Editing a minibinder against a GNAT family acetyltransferase

The target, a GNAT family acetyltransferase or one domain of it: MVLYSDRLLMRPVCQTDLEDLFAIYGDPETNRFNPAGPFPNIQYAESVMAGWLKHWNEHGFGVWAIATQKEPENVIGFGGLSLFQFEGKTMNNLGYRLSTASWGKGYATEFSKRALSFGFVELGFEQISARVRENHLASIQVLKKSGFRNEKKIQDVMDAPASLLFQISKTEWEASAAIA

The starting binder, 69 residues long: MTIEEMRERAEEAIKEVASRMGVDIFAKLFGDSSELNDLYLRLIKTDDEEKVRKFLDRALELLEEAKKQ

This is the structural model for those sequences.
């Protein structure tokens, strides 16, 4: 299922995206706030890709490869909706990562808003969550601009800054969309 | 125990925890990190014996927690 926003094209990730996946997730700059750091090699990226493809196969949603509509074959990042286990509950999680060349253009917010629309309208989700390190101010702003509320702080990775759990309900999303 | 033996034991513990919890340690998005995914990635990237020992201790702690469930 291919999705569109004003400037973006989002298509389900496929195996031929492996080199772009490794280039983007292996870049130290896209990992500045990721405690684990960049992917160490392409074999690790292969394992991640296999998991992303499995998620699509099992659930009918997952990670998109992101490009601009003007350059649809030039992947600028990845992002999507995935199932996440937290405190004994299954949650619908939003995440993304964009290449450094694509930063500063509002693409993360544009993607996030389109993904929320898809999750709430097409998938019928009641709530969507996202997690971000408390020191990653730019990503916090993306989530706030997309309508998320900071719900709680969690210490989930040893020797790293805490994560902030952001959430948005379908009701909150509908109220925000009606005003915009 | 050698650094390689500690790493192997830690990897086994992490994978067993993931199996018991039904978690895919490789399914990761930007801003989305599980403790198991992060622990595994940090474990395989370091050659620092003190860090490997620390990661082993944490992996074994998580395994004991998973066995109680």
């Amino acid at each position: 299922m291919v999705l569109y926003s004003d400037r973006l094209l989002m298509r389900p990730v496929c195996q031929t995206d492996l080199e772009d996946l490794f280039a983007i997730y292996g870049d130290p700059e896209t990992n500045r706030f990721n405690p684990a750091g960049p992917f160490p090699n392409i074999q690790y990226a292969e394992s991640v890709m296999a998991g992303w493809l499995k998620h699509w196969n099992e659930h009918g949603f997952g990670v998109w490869a992101i490009a601009t509509q003007k350059e649809p074959e030039n992947v600028i990042g990845f992002g999507g909706l995935s199932l996440f286990q937290f405190e004994g509950k299954t949650m619908n999680n939003l995440g993304y990562r964009l290449s450094t060349a694509s930063w500063g253009k509002g693409y993360a917010t544009e993607f996030s808003k389109r993904a929320l629309s898809f999750g709430f309208v097409e998938l019928g989700f009641e709530q969507i969550s996202a997690r971000v390190r408390e020191n990653h101010l730019a990503s916090i702003q993306v989530l706030k601009k997309s309508g998320f509320r900071n719900e709680k702080k969690i210490q989930d990775v040893m020797d790293a800054p805490a994560s902030l759990l952001f959430q948005i309900s379908k009701t909150e999303w509908e109220a925000s969309a009606a005003i915009a | 125990m050698t650094i390689e033996e500690m790493r192997e034991r830690a990897e086994e513990a992490i994978k067993e925890v993931a199996s018991r919890m039904g978690v895919d340690i490789f399914a990761k998005l930007f801003g989305d990190s599980s403790e198991l995914n992060d622990l595994y990635l940090r474990l395989i990237k370091t050659d620092d014996e003190e860090k490997v020992r620390k990661f082993l201790d944490r992996a074994l702690e998580l395994l004991e927690e998973a066995k109680k469930q």

A binder loop lies across the target's strands near Val63, Gly95 and Arg131. The binder's second and third helices meet the target's helical Tyr44 and its loops around Ala36 and Met158. All structures and changes in binding here come from prediction, not measurement. Each candidate is compared with the baseline, the best design so far. Edited residues are the binder's, and their partners are the target's.

1. What follows from L29M and R42E, given that Leu29 rests against Trp52, Val63, Ser82 and Gly95, while Arg42 touches Ala36 and hydrogen-bonds to the Met158 backbone? The pair is computed to be unfavorable. No reliable binding arrangement emerges. Glutamate cannot donate arginine's hydrogen bond, which may contribute.

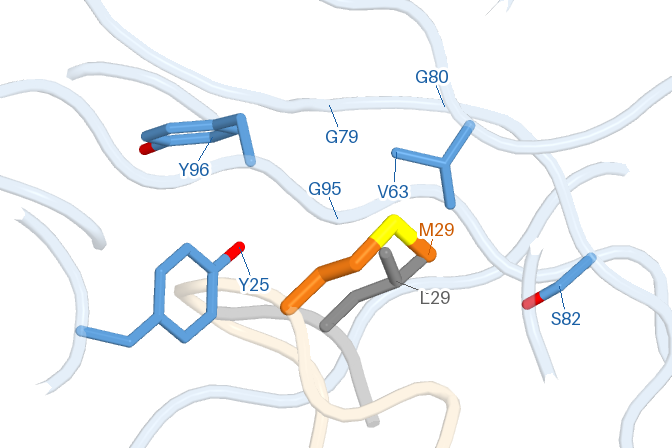
L29M near target Val63, Ser82 and Gly95, with the old side chain gray, the new one orange and target residues blue. Dashes in these pictures mark polar contacts in a single prediction; the description keeps to bonds found in a majority of the models.

2. How do L29Q and F30S fare, replacing that leucine and a phenylalanine that contacts Tyr96, Arg97 and His136? Together they are computed to be neutral. Gln29 hydrogen-bonds to Ser82, and both new residues touch Gly95, perhaps offsetting the lost hydrophobic contact.

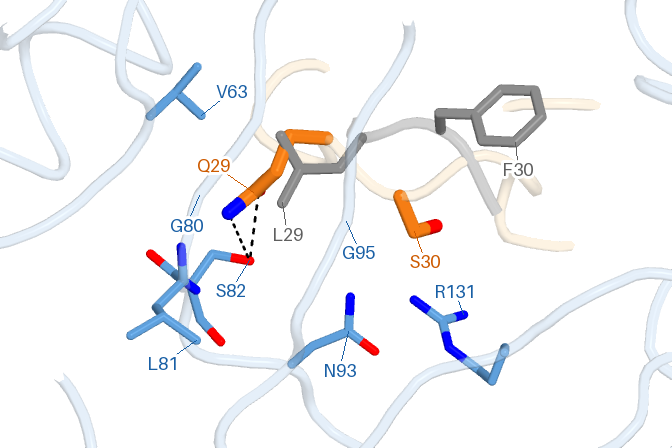
L29Q and F30S near target Ser82, Asn93 and Gly95.

3. Asp38 hydrogen-bonds to the Ala36 backbone and touches Val157, while Leu39 grazes Met158. What do D38E and L39Q do? This candidate is computed to be unfavorable, and its placement is uncertain. The longer acid may fit poorly, but neither edit is tested alone.

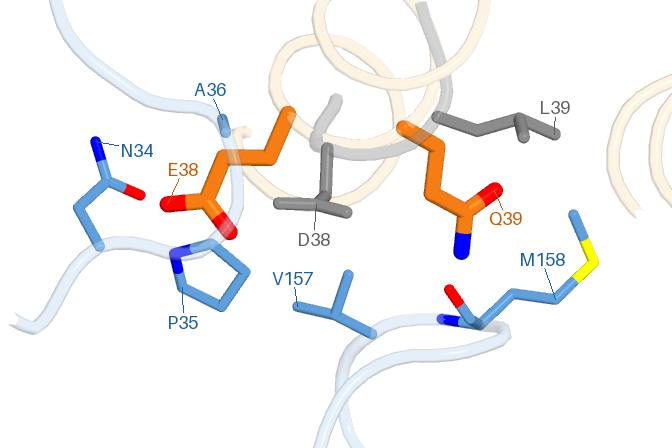
D38E and L39Q near target Ala36, Val157 and Met158.

4. What about S33T and K54D, where Ser33 skims Arg131, Arg133, Asp156 and Val157, and Lys54 touches Met158 and forms a salt bridge with Asp159? The change is computed to be unfavorable, with no dependable bound structure. Asp54 could repel Asp159, though the threonine may also matter.

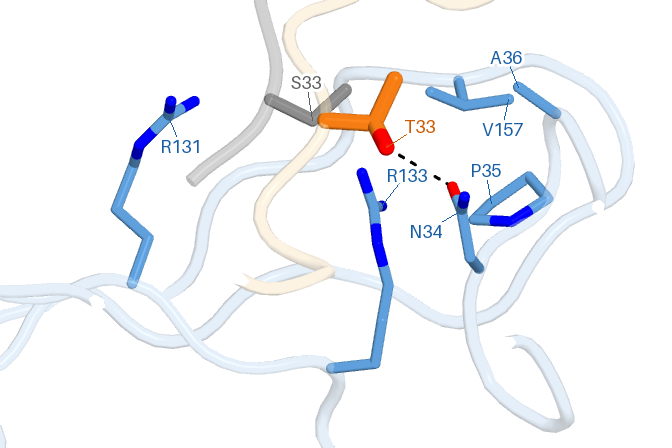
S33T near target Asn34, Arg131 and Arg133.

5. Phe30 lies against Tyr96, Arg97 and His136, and Ser34 brushes Arg131. How do F30P and S34T compare? They are computed to be favorable, and both enter the baseline. Pro30 settles against Val63, Gly79, Gly80 and Gly95, its backbone hydrogen-bonding to Tyr25, while Thr34 makes no lasting contact. Proline's compact ring plausibly suits this glycine-lined surface, although the edits are not separated.

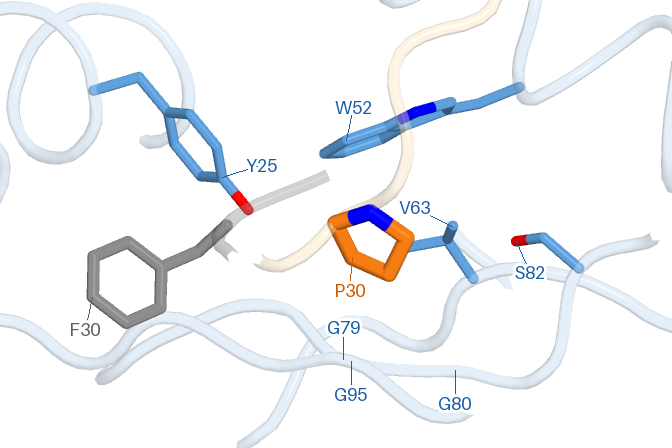
F30P near target Tyr25, Val63, Gly79 and Gly95, with the old binder laid onto the new pose.

6. With Leu29 now beside Phe84 and Asn93, what does L29D do? This edit is computed to be favorable and is carried forward. Asp29 hydrogen-bonds to Asn93 and forms a salt bridge with Arg131. In the rearranged loop, an acid apparently uses polar partners that leucine could not.

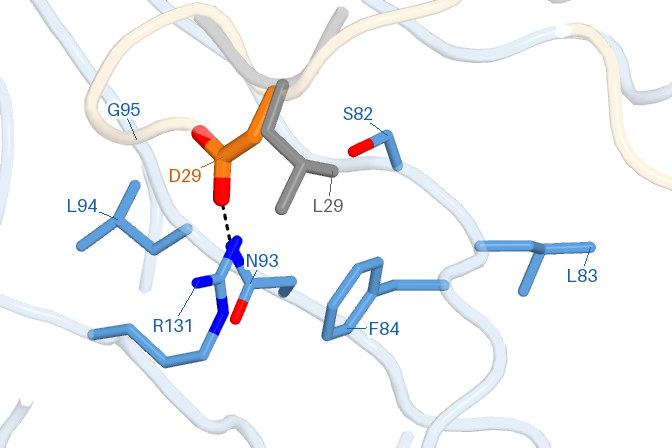
L29D near target Phe84, Asn93 and Arg131.

7. Ser33 now hydrogen-bonds to Asn34 and, through its backbone, Arg131, while Arg42 still meets Ala36 and Met158. What happens with S33T and R42E? The combination is computed to be strongly unfavorable, and no convincing complex forms. Each edit has now appeared in two such candidates, making both suspect without isolating either.

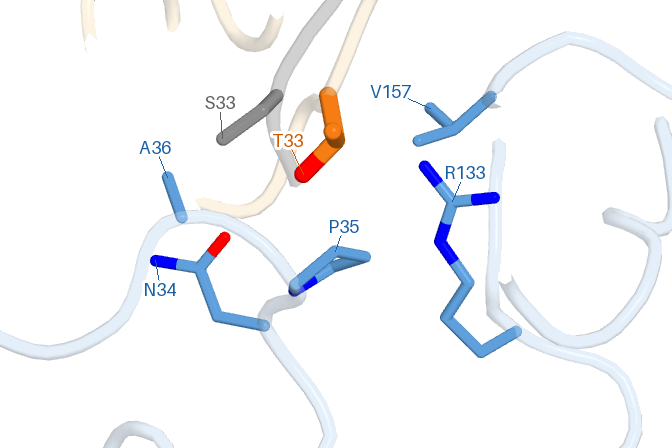
S33T near target Asn34, Pro35 and Arg133.

8. How do P30M and D32E fare, when Pro30 meets Tyr25, Trp52, Val63, Gly79 and Gly95, and Asp32 forms a salt bridge with Arg133? They are computed to be unfavorable. Met30 loses Trp52 but adds Phe78, Gly80, Tyr96 and a backbone hydrogen bond with Arg97, and Glu32 keeps the bridge. These contacts do not explain the decline, though losing proline's rigidity might.

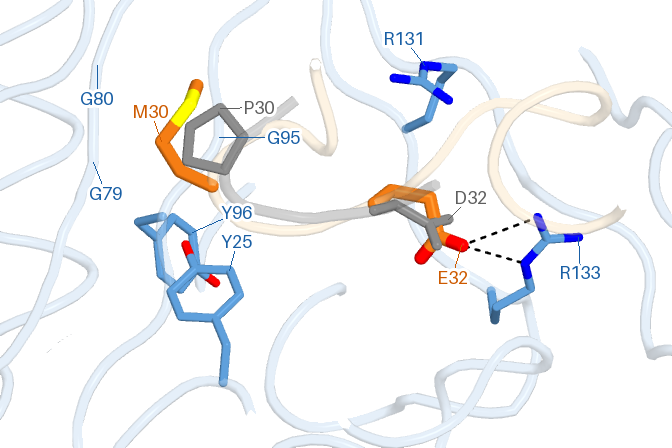
P30M and D32E near target Tyr25, Gly95, Arg131 and Arg133.

9. What comes of D32Q and F55Y, which alter that same Arg133 partner and a ring lying against Met158? The result is computed to be strongly favorable, and both edits join the baseline. Gln32 trades the salt bridge for hydrogen bonds to Ser163 and the Arg133 backbone, touches Val132, and bonds to Arg131 through its own backbone. Tyr55 keeps the Met158 contact. Glutamine's amide, which both donates and accepts hydrogen bonds, is the likelier cause, but it is not tested alone.

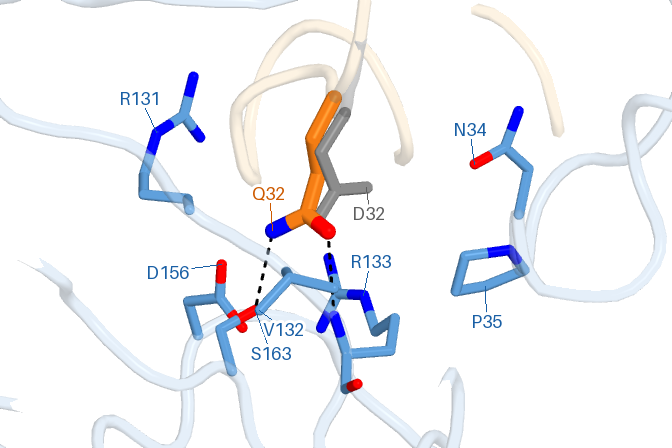
D32Q near target Arg131, Val132, Arg133 and Ser163.

10. Glu35 rests against Asp156. What is the effect of E35H? It is computed to be unfavorable. His35 still touches Asp156, while the binder's Pro30 loses a contact it now has with target Tyr96. Removing an acid from beside another acid might seem helpful, and the local contacts leave the outcome unexplained.

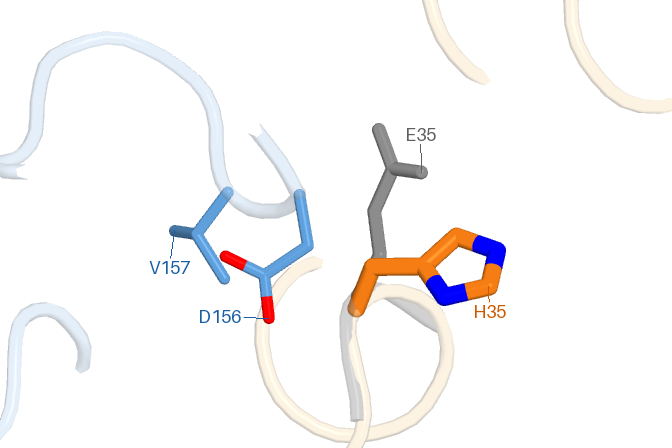
E35H near target Asp156 and Val157.

11. What do P30I and E35R bring, replacing the proline among Trp52, Val63 and Gly95 and the glutamate beside Asp156? This pair is computed to be strongly unfavorable. Ile30 gains Gly80 and Leu81 but loses Trp52, and Arg35 only grazes Asp156 and Val157. The binder's Ala27 loses its hydrogen bond to target Trp52, and its Lys28 nears the like-charged target Arg97, suggesting a distorted loop.

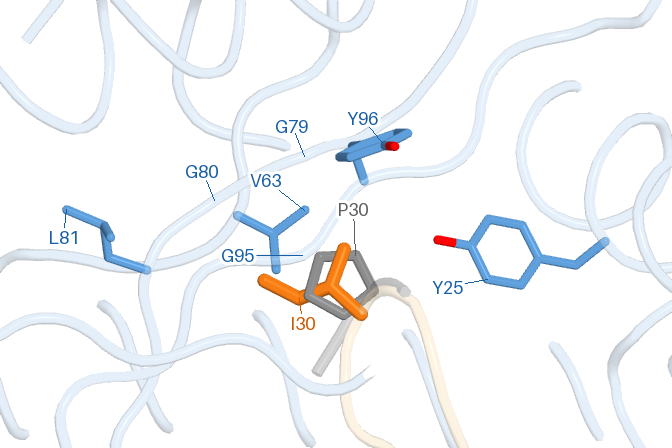
P30I near target Val63, Gly79, Leu81 and Gly95.

12. Ser33 bonds to Arg131 through its backbone, and Lys54 meets Met158 and Asp159. How do S33P and K54R compare? Their net effect is computed to be neutral. Pro33 keeps the backbone bond, and Arg54 keeps the salt bridge while losing Met158. Preserving those polar links is probably enough.

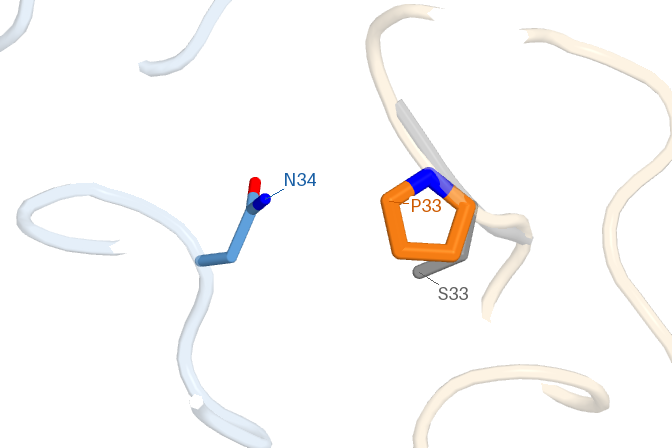
S33P near target Asn34.

13. What if K54R, at the Asp159 partner, comes with R58H, at an arginine leaning on Met158? This candidate is computed to be unfavorable. Arg54 again retains only its salt bridge, and His58 still touches Met158. Since K54R was tolerated in the previous pairing, the shorter, largely uncharged histidine is the more likely cause.

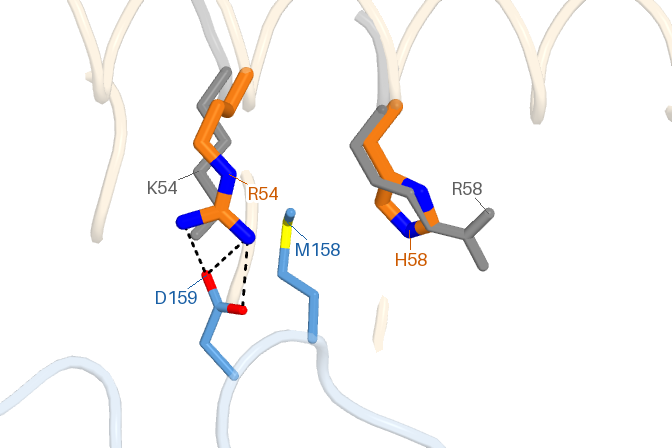
K54R and R58H near target Met158 and Asp159.

14. Leu41 contacts Ala36, Pro40 and Tyr44, while Lys45 touches Pro40 and hydrogen-bonds to the Ala36 and Pro38 backbones. How do L41G and K45N fare? They are computed to be unfavorable. Asn45 keeps the hydrogen bonds but loses Pro40, and Gly41 hardly reaches the target. Glycine removes hydrophobic surface and may also loosen the helix.

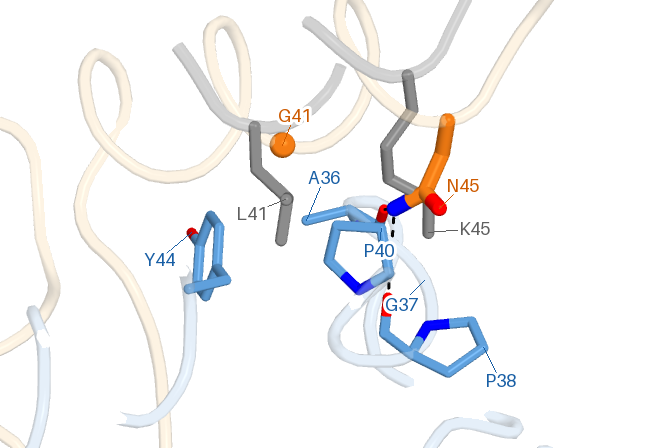
L41G and K45N near target Ala36, Pro38, Pro40 and Tyr44.

15. Asn37 now only brushes Tyr44. What does N37E change? The edit is computed to be neutral. Glu37 hydrogen-bonds to Tyr44, but the binder's Ala27 and Pro30 lose contacts with target Trp52 and Tyr96, respectively. Gain and loss may cancel.

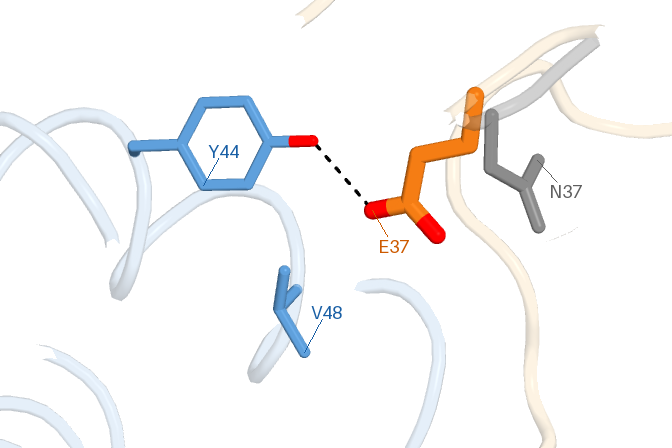
N37E near target Tyr44 and Val48.

16. What does P30E do to a position that meets Tyr25, Trp52, Val63, Gly79, Gly95 and Tyr96? It is computed to be strongly unfavorable. Glu30 retains only Val63, Gly95 and Tyr96, and the binder's Ala27, Gly31 and Gln32 lose backbone hydrogen bonds to target Trp52, Arg97 and Arg131. A flexible, charged residue on this largely nonpolar surface probably unsettles the whole loop.

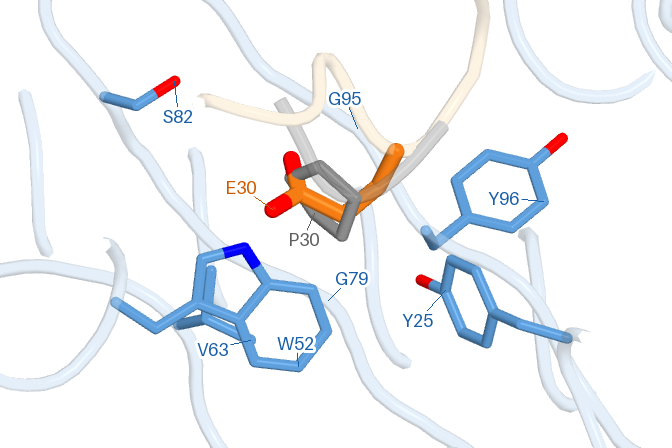
P30E near target Tyr25, Trp52, Val63 and Tyr96.

17. Phe26 lies against Tyr44, Ser47 and Val48, and Lys45 meets Ala36, Pro38 and Pro40. What follows from F26Y and K45Y? The pair is computed to be strongly unfavorable. Tyr26 keeps the same partners, while Tyr45 loses the Ala36 hydrogen bond, and the binder's Thr34, Glu35 and Arg42 each shed a contact. A bulky ring at 45 may displace the helix, though the added hydroxyl at 26 could contribute.

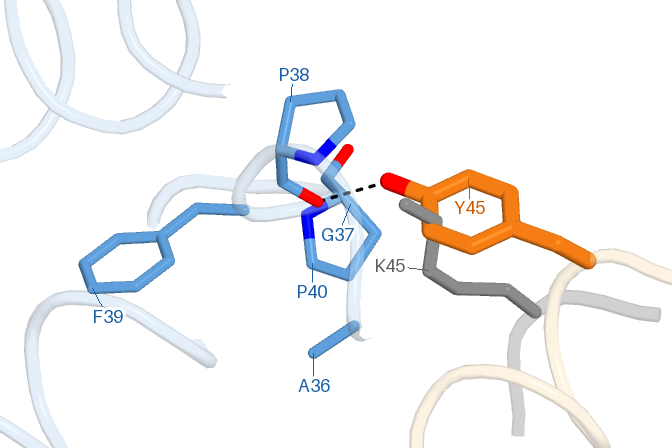
K45Y near target Ala36, Pro38 and Pro40.

The best design is candidate 9, carrying L29D, F30P, D32Q, S34T and F55Y. It is computed to be strongly favorable relative to the start, with a confidently predicted interface.

Its sequence: MTIEEMRERAEEAIKEVASRMGVDIFAKDPGQSTELNDLYLRLIKTDDEEKVRKYLDRALELLEEAKKQ

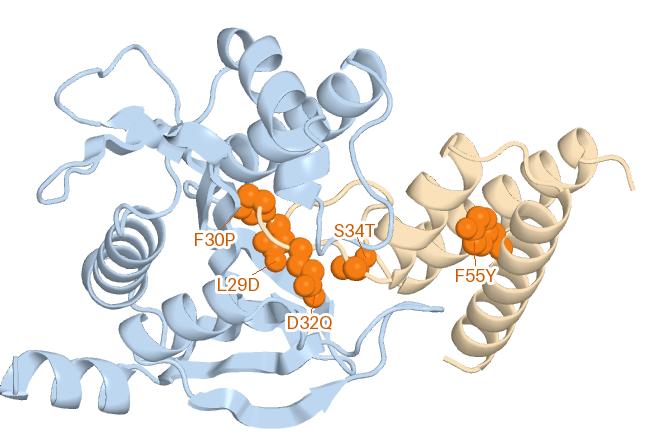
The final complex, with the target pale blue, the binder pale orange and side chains that differ from the start as orange spheres.

For this target, the predictions favor a binder loop with an acid at 29 for target Asn93 and Arg131, a compact proline at 30 against target Trp52, Val63 and Gly95, and a neutral amide at 32 for target Ser163 and the Arg133 backbone. Beside target Tyr44, they favor keeping the binder's hydrophobic Phe26 and Leu41. The binder's Asp38, Arg42 and Lys45 supply hydrogen bonds to the target's loop backbones. Position 54 appears to need a positive charge for target Asp159, while the binder's Tyr55 and Arg58 cover target Met158.

The clearest edits to avoid in the models are glutamate at 30 and histidine at 35, each tested alone. Paired edits also caution against methionine or isoleucine at 30, threonine at 33, acids at 42 or 54, glycine at 41, tyrosine at 45 and histidine at 58.